The target was a uracil-DNA glycosylase-like domain-containing protein.

Target sequence: MRRIARVLVLGSMPGSASLHAHAYYAHPRNRFWPVMQQLLGIDADAPYDARLQQLAERGVGLWDVIGECARRGSLDAAIVPGSIVVNPLPERLATLPQLRLVVCNGSAAAQAWRRHVQPALSPPLTRLPVQAVPSTSPANAAWSLPRLCAAWQPVRDALR

Starting binder sequence: MKIGESLMPPNIGFLVQTVWVYDEKTGEIRIFSKSFDVSEKTTPEEIEKKREEVRKELKKKLQ

Predicted structure:
Amino acid sequence: MRRIARVLVLGSMPGSASLHAHAYYAHPRNRFWPVMQQLLGIDADAPYDARLQQLAERGVGLWDVIGECARRGSLDAAIVPGSIVVNPLPERLATLPQLRLVVCNGSAAAQAWRRHVQPALSPPLTRLPVQAVPSTSPANAAWSLPRLCAAWQPVRDALR
Amino acid sequence: MKIGESLMPPNIGFLVQTVWVYDEKTGEIRIFSKSFDVSEKTTPEEIEKKREEVRKELKKKLQ
Repeated sequence: MRRIARVLVLGSMPGSASLHAHAYYAHPRNRFWPVMQQLLGIDADAPYDARLQQLAERGVGLWDVIGECARRGSLDAAIVPGSIVVNPLPERLATLPQLRLVVCNGSAAAQAWRRHVQPALSPPLTRLPVQAVPSTSPANAAWSLPRLCAAWQPVRDALR
Repeated sequence: MKIGESLMPPNIGFLVQTVWVYDEKTGEIRIFSKSFDVSEKTTPEEIEKKREEVRKELKKKLQ
């Protein structure tokens, strides 16, 4: 089966480094790839396409909750709240029959999910587990890599 | 005003086309994205057509 994502990781909206690089979590200090290395054995030093392929092989998909917004910088706190338009997640989630868990990377993603996505879901998607986890952004300075790995364990657990 | 684009590779059977507009005077960026299905057979020409569609939508939103 080719559409086999078992975990979907949702950010809020890609930062400027990611937009420029055409790559999720591209900021050099973002801990997403180090966390994936610790939890899943992803080679965080590999070229981006190889990292993405390794995630796909392990059943991990990437996206964001927010599809349109205004923002003054790269940080989630800079997102203008009234400007948010979310992605068509109910429709896309329905195409992932193996999906076991949605993970919201950071509070902006989790809040946008709860406010805009969750009310639009229909069974069986309403029973899909959804977990917020601490942001891997370098701006989340209180969360060391070991603390992030501990908080992100639900990703590894869902992939067993 | 400065316009940029990105295309994020899919892990779940689609691409995400993003277009953004940066206002140098205010420092505000406006970001618009749209996903579209792809397969191993989807051509660069088909992808560029979808990117142009998103660009046109951005222009309408700027009006």

All structures and binding effects described here were computed, and none were measured.

The first mutant, L15E/I29E/E40L, was made from the starting binder. Binder L15 had no stable contact, I29 lay against target R71 and paired with its backbone, and E40 formed a salt bridge with target R2. The predicted outcome for engagement of the target was an improvement. E29 kept the backbone pairing and added a salt bridge to R71, L40 rested on target M1, and E15 stayed off the interface. An acid beside the arginine plausibly helped, although the replacements were not tested separately. This mutant became the template, the best design so far and the basis for further replacements.

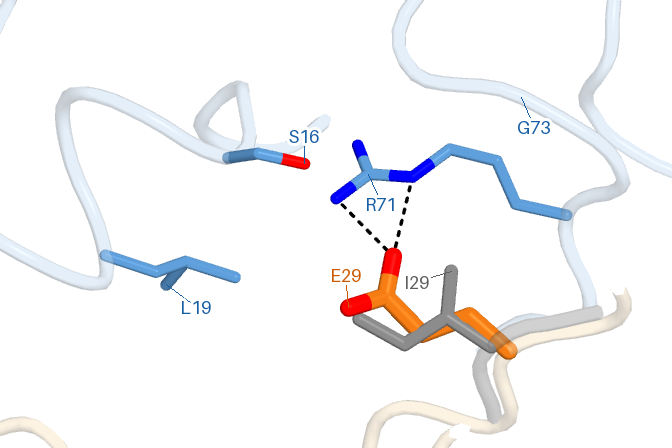
Binder I29E with target S16, L19, R71 and G73, showing the old side chain in gray, the new one in orange and the target's residues in blue. In every panel, a dashed line is a polar contact in that particular model; only those that persist from model to model count as bonds in the text.

In N11E/E29D/F32K, the original N11 touched target L52 and G61 and hydrogen-bonded to the backbone of V60 and L62. Binder E29 paired with target R71, and F32 lay on target E68. The predicted effect was neutral for binding, and the template stayed. The binder shifted, bringing E11 to target I4. D29 lost the salt bridge to R71, while K32 gained one with target E68. Gains and losses may have cancelled.

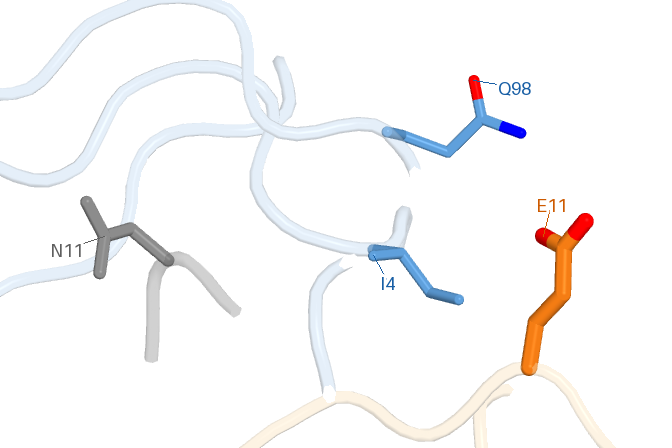
Binder N11E with target I4 and Q98, the old binder overlaid on the new pose.

N11V changed only that loop asparagine, with its hydrogen bonds to target V60 and L62. In summary, the prediction was a setback. V11 touched target Y24, L52, G61 and L62, but its nonpolar side chain could form no hydrogen bonds. The site may favor a polar residue over additional hydrophobic contact.

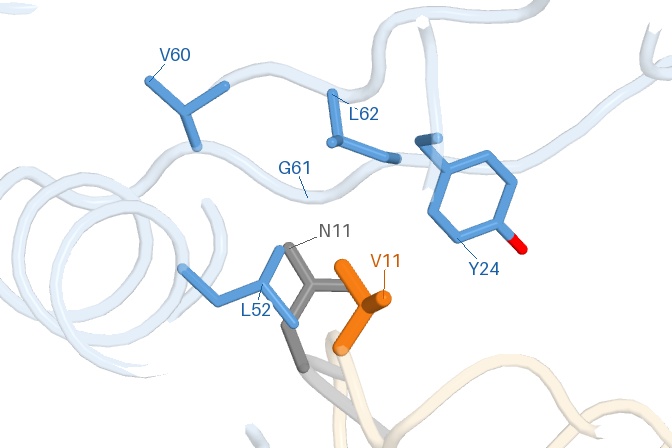
Binder N11V with target Y24, L52, V60, G61 and L62.

Y22L/L40E/L62I replaced binder Y22 and L62, neither in stable contact with the target, and returned L40, which rested on target M1, to glutamate. As a result, predicted affinity increased. Binder L22 and I62 remained off the interface, and E40 only grazed M1, so the contacts did not explain the gain. All three replacements were carried into the new template.

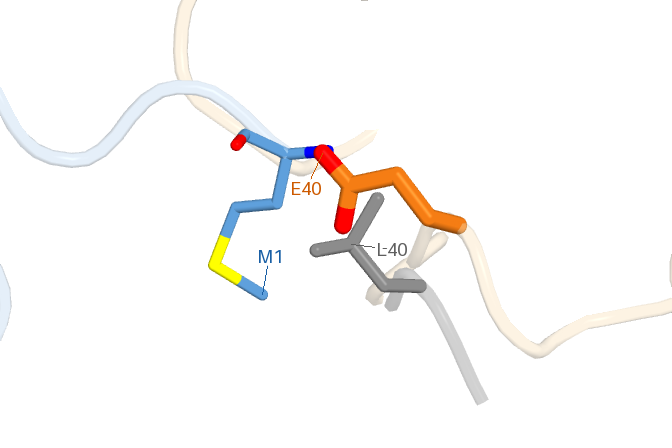
Binder L40E with target M1.

In G13D/V16S/I31Q, binder G13 had only brushed target M1 and R2, and V16 had rested on target W63. Binder I31 had lain against target M13, L19 and R71 while pairing with the backbone of C69. The modeled complex suggested that this mutant bound much more loosely than the template. D13 remained marginal, and S16 nearly lost W63. Q31 kept the backbone pairing and hydrogen-bonded to the backbone of target P14, but left R71. Putting polar groups against two hydrophobic patches probably cost more than the new bond repaid.

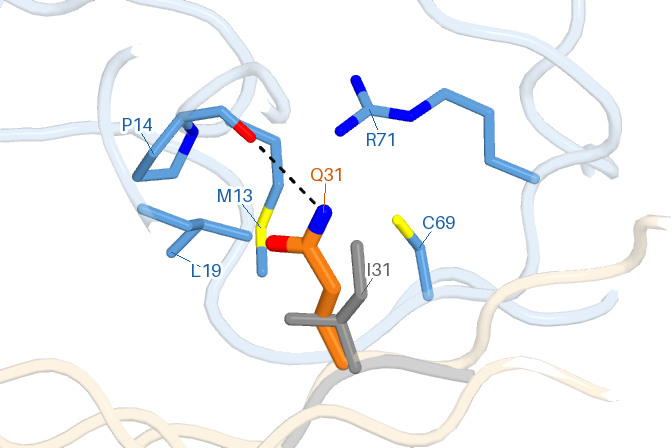
Binder I31Q with target M13, P14, L19, C69 and R71.

I12V/E29D/I31Y altered binder I12, which touched target G61, along with E29, salt-bridged to target R71, and I31, beside target M13 and L19. The bottom line was much poorer predicted binding. V12 settled on the stretch around target A5, D29 kept the salt bridge, and Y31 spread toward target P14, G67 and E68. Meanwhile, binder M8 lost target P14 and S18. The bulky ring may have crowded the methionine, though no single replacement could be blamed.

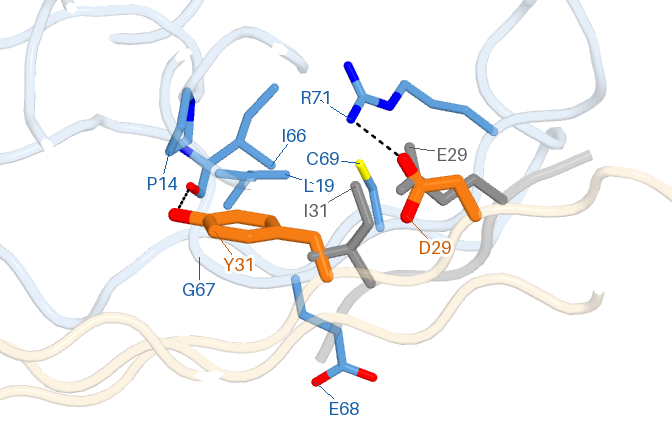
Binder I31Y and E29D with target P14, L19, I66, G67, E68, C69 and R71.

In M8N/N11F/E28I, the original M8 filled a patch formed by target P14, S18, L19, H22, A23 and Y24. Binder N11 hydrogen-bonded to the target backbone, and E28 formed a salt bridge with target R72. The predicted outcome for engagement was a large loss. N8 retained only Y24, F11 lay on target Y24 and L62 without hydrogen bonds, and I28 made only glancing contact. Shortening the methionine and making it polar probably left its patch unfilled, and a nonpolar residue at binder position 11 may have added to the cost.

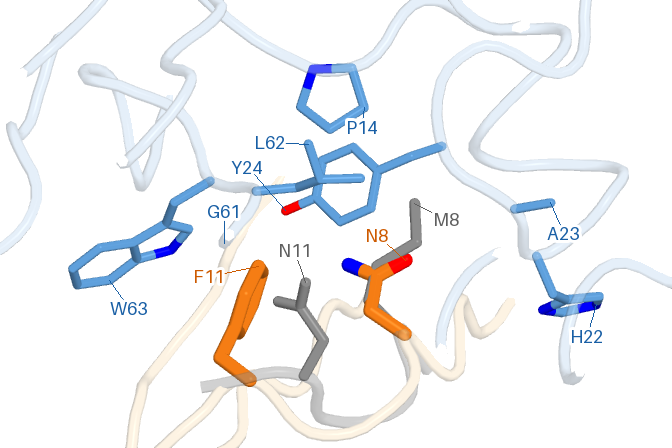
Binder N11F and M8N with target P14, H22, A23, Y24, G61, L62 and W63.

I31Y/F32N/F36M replaced binder I31, beside target M13, L19 and R71, together with F32, on target E68, and F36, which only grazed target R92. The predicted effect was unfavorable for binding. Y31 kept M13, L19 and the backbone bond to target C69 but lost R71, while N32 and M36 had the same partners as their predecessors. Tyrosine may have fitted less well than isoleucine, or removing the phenylalanines may have weakened the binder's own fold.

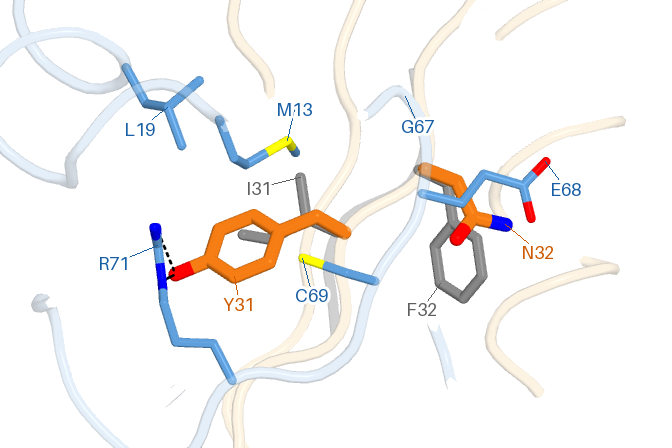
Binder I31Y and F32N with target M13, L19, G67, E68, C69 and R71.

M8K/E29Y/I31N removed binder M8 from the patch around target P14 and Y24, E29 from its salt bridge with target R71, and I31 from target M13, L19 and R71. In summary, the prediction was a major setback. K8 left the patch and formed a salt bridge with target D49. Y29 reached target S16, L19 and H20, and N31 kept only M13 and the backbone bond to C69. The new contacts apparently could not make up for the loss of two hydrophobic side chains and the bridge to R71.

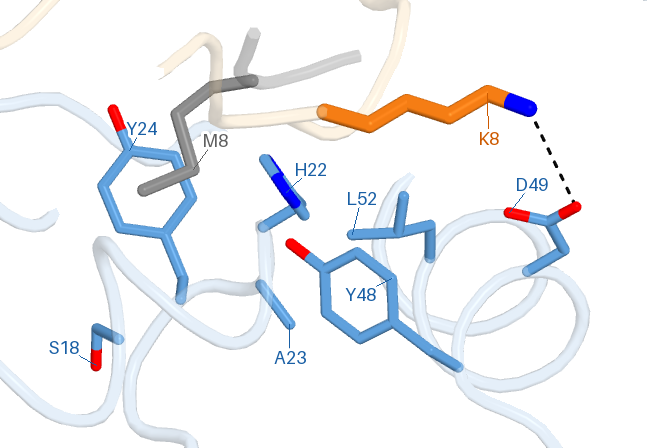
Binder M8K with target S18, H22, A23, Y24, Y48, D49 and L52.

F14L replaced a binder phenylalanine lying against target W63 and R92. Predicted affinity held, and the template was kept. L14 touched the same residues, although binder S35 lost its hydrogen bond to R92. A sizeable hydrophobic side chain seemed sufficient here, with no need for an aromatic ring.

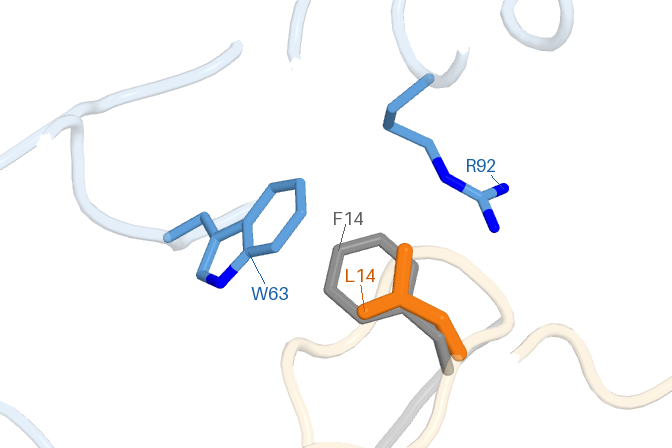
Binder F14L with target W63 and R92.

E28A truncated the binder glutamate that lay along target R72 and formed a salt bridge with it. The modeled complex suggested little change in binding. A28 only skimmed target R71 and R72, so the bridge appeared dispensable. Ion pairs at a protein surface often contribute little because water solvates the separated charges well.

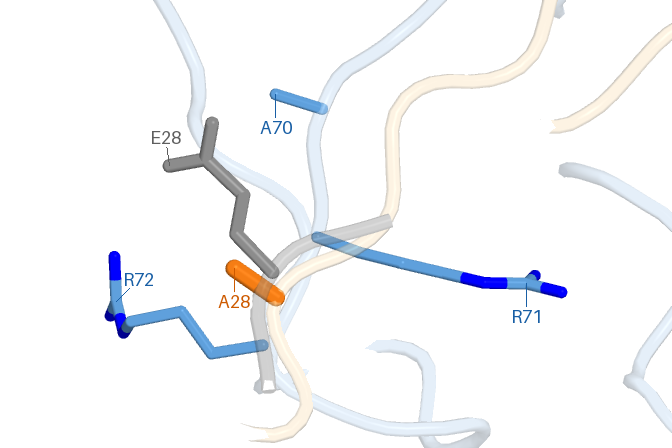
Binder E28A with target A70, R71 and R72.

N11R returned to the binder asparagine that touched target L52 and G61 and bonded to the backbone of V60 and L62. The bottom line was that predicted binding was essentially unaffected. R11 kept only L52, so the lost hydrogen bonds alone could not explain the earlier result with valine. Polarity fitted the series better: mutants carrying arginine or glutamate here held level, whereas those carrying valine or phenylalanine fell back.

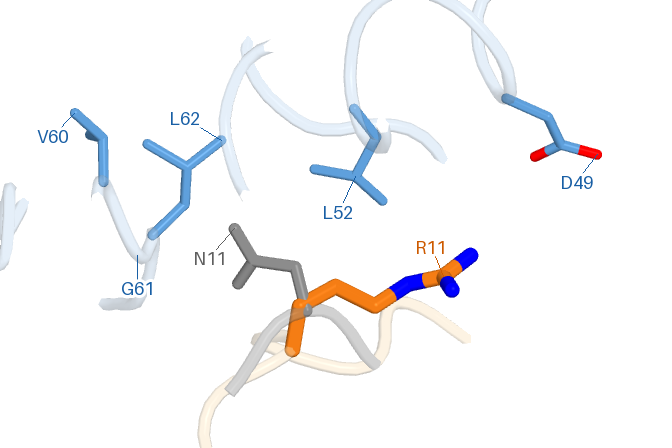
Binder N11R with target D49, L52, V60, G61 and L62.

E28I exchanged the binder's salt-bridging partner of target R72 for a branched hydrophobic residue. The predicted outcome for engagement was no appreciable change, and the template stayed. I28 lay against R72 without an ion pair. This agreed with the alanine result and suggested that the large loss with M8N/N11F/E28I arose mainly from the other two replacements.

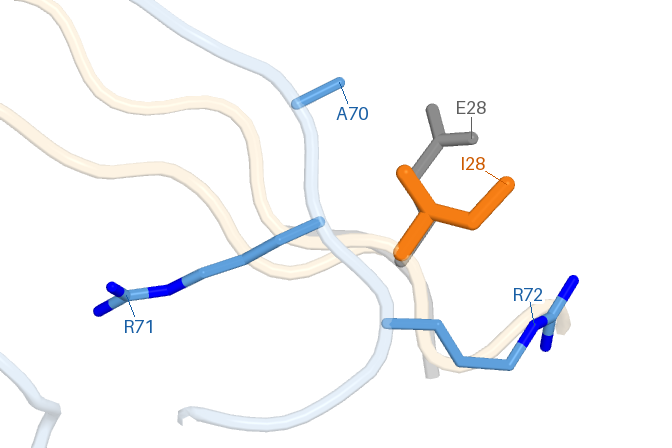
Binder E28I with target A70, R71 and R72.

In I12N/G27P/I31L, binder I12 had touched target G61, G27 had brushed target R71, R72 and G73, and I31 had lain against target M13, L19 and R71. The predicted effect was strongly unfavorable for binding. L31 preserved the isoleucine's contacts, while N12 only grazed target L96 and P27 only grazed R72. Binder M8 also lost target L19. The polar loop residue could have been responsible, as could the proline, which restricts the backbone at a strand position that had held flexible glycine. A subtler misfit of leucine was not excluded.

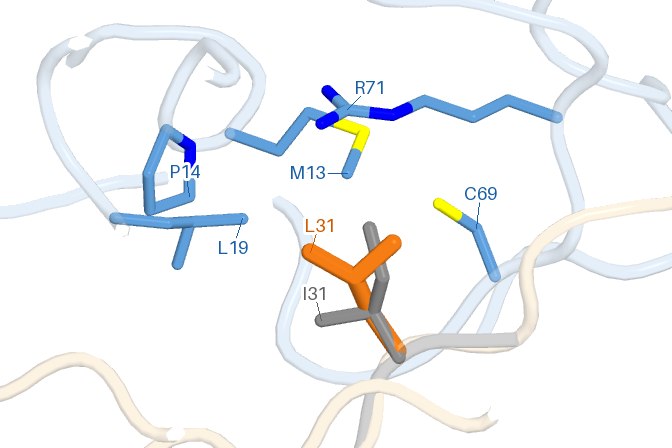
Binder I31L with target M13, P14, L19, C69 and R71.

E5R reversed the charge of a binder residue that had only slight contact with target H22. In summary, the prediction was a major setback. R5 still only grazed H22, but the binder shifted: its S6 lost target L19, and its L7 lost a backbone hydrogen bond to H22. The charge reversal seemed to unsettle the first strand, though the contacts at position 5 did not show why.

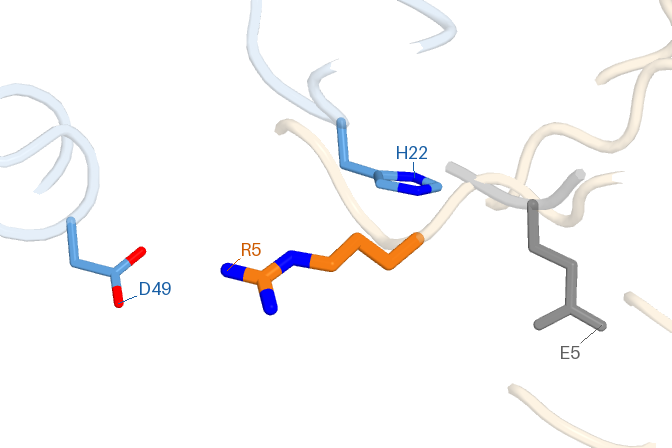
Binder E5R with target H22 and D49, the old binder overlaid on the new pose.

P9K replaced a binder loop proline that rested on target Y48. As a result, predicted affinity increased, and this mutant became the template. K9 itself only brushed target Y24 and L52, but its neighbors rearranged. Binder P10 paired with the backbone of target L62, N11 traded its bond to L62 for one to the backbone of target L52, and E5 gained a backbone bond to target H22. Removing the proline ring probably let the loop settle into a better fit.

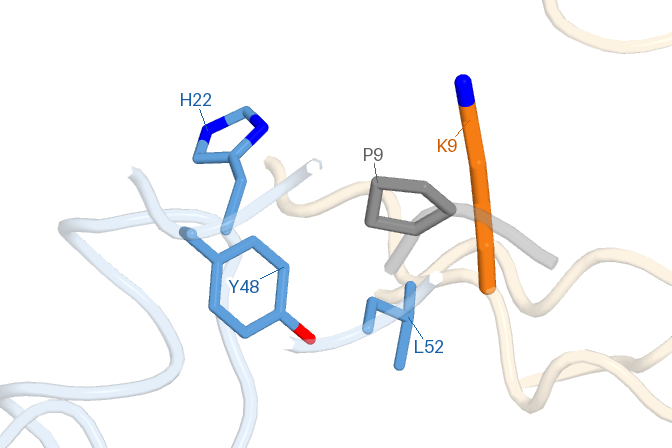
Binder P9K with target H22, Y48 and L52.

S6L replaced a small binder serine that touched target L19 and hydrogen-bonded to its backbone. The modeled complex suggested much looser binding than with the template. L6 lost the hydrogen bond and spread over target P14, L19, H22, A23 and Y24. Binder M8 lost target P14 and S18, and L7 lost its backbone bond to H22. The leucine seemed to compete for a patch that the methionine already filled.

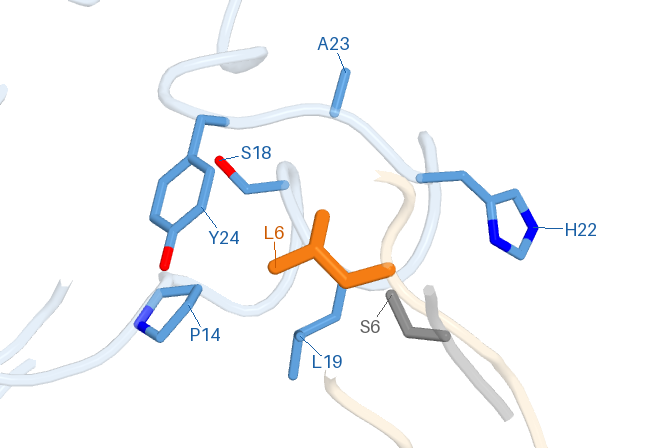
Binder S6L with target P14, S18, L19, H22, A23 and Y24.

The best design overall was therefore the template carrying P9K/L15E/Y22L/I29E/L62I relative to the start. It was predicted to bind far better than the starting binder, and its interface was modeled with confidence.

Final binder sequence: MKIGESLMKPNIGFEVQTVWVLDEKTGEERIFSKSFDVSEKTTPEEIEKKREEVRKELKKKIQ

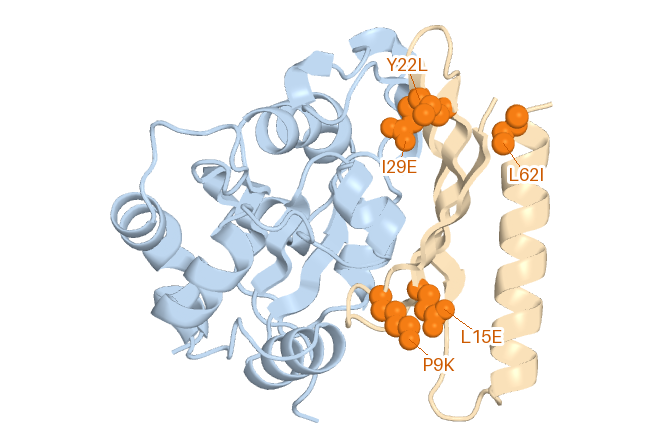
The whole final complex, with the target in pale blue, the binder in pale orange and the side chains that differ from the start as orange spheres.

For this target, the predictions favored a binder strand whose positions 29, 31 and 33 paired with the backbone of target R71, C69 and G67. They also favored methionine at binder position 8 for the patch around target P14 and Y24, isoleucine at 31 against target M13 and L19, and hydrophobic residues at 14 and 16 against target W63. Glutamate at binder position 29 suited target R71. Support for positions 8, 16, 29 and 31 came only from combined replacements.

Single replacements favored glutamate over arginine at binder position 5, a small hydrogen-bonding serine over leucine at 6, lysine over proline at 9, and a polar residue at 11. Position 28 tolerated the loss of its charge. The changes to avoid, according to the predictions, were polar residues at the hydrophobic anchors, valine or a similar nonpolar residue at 11, and added bulk that crowded binder M8, even when that bulk brought new contacts.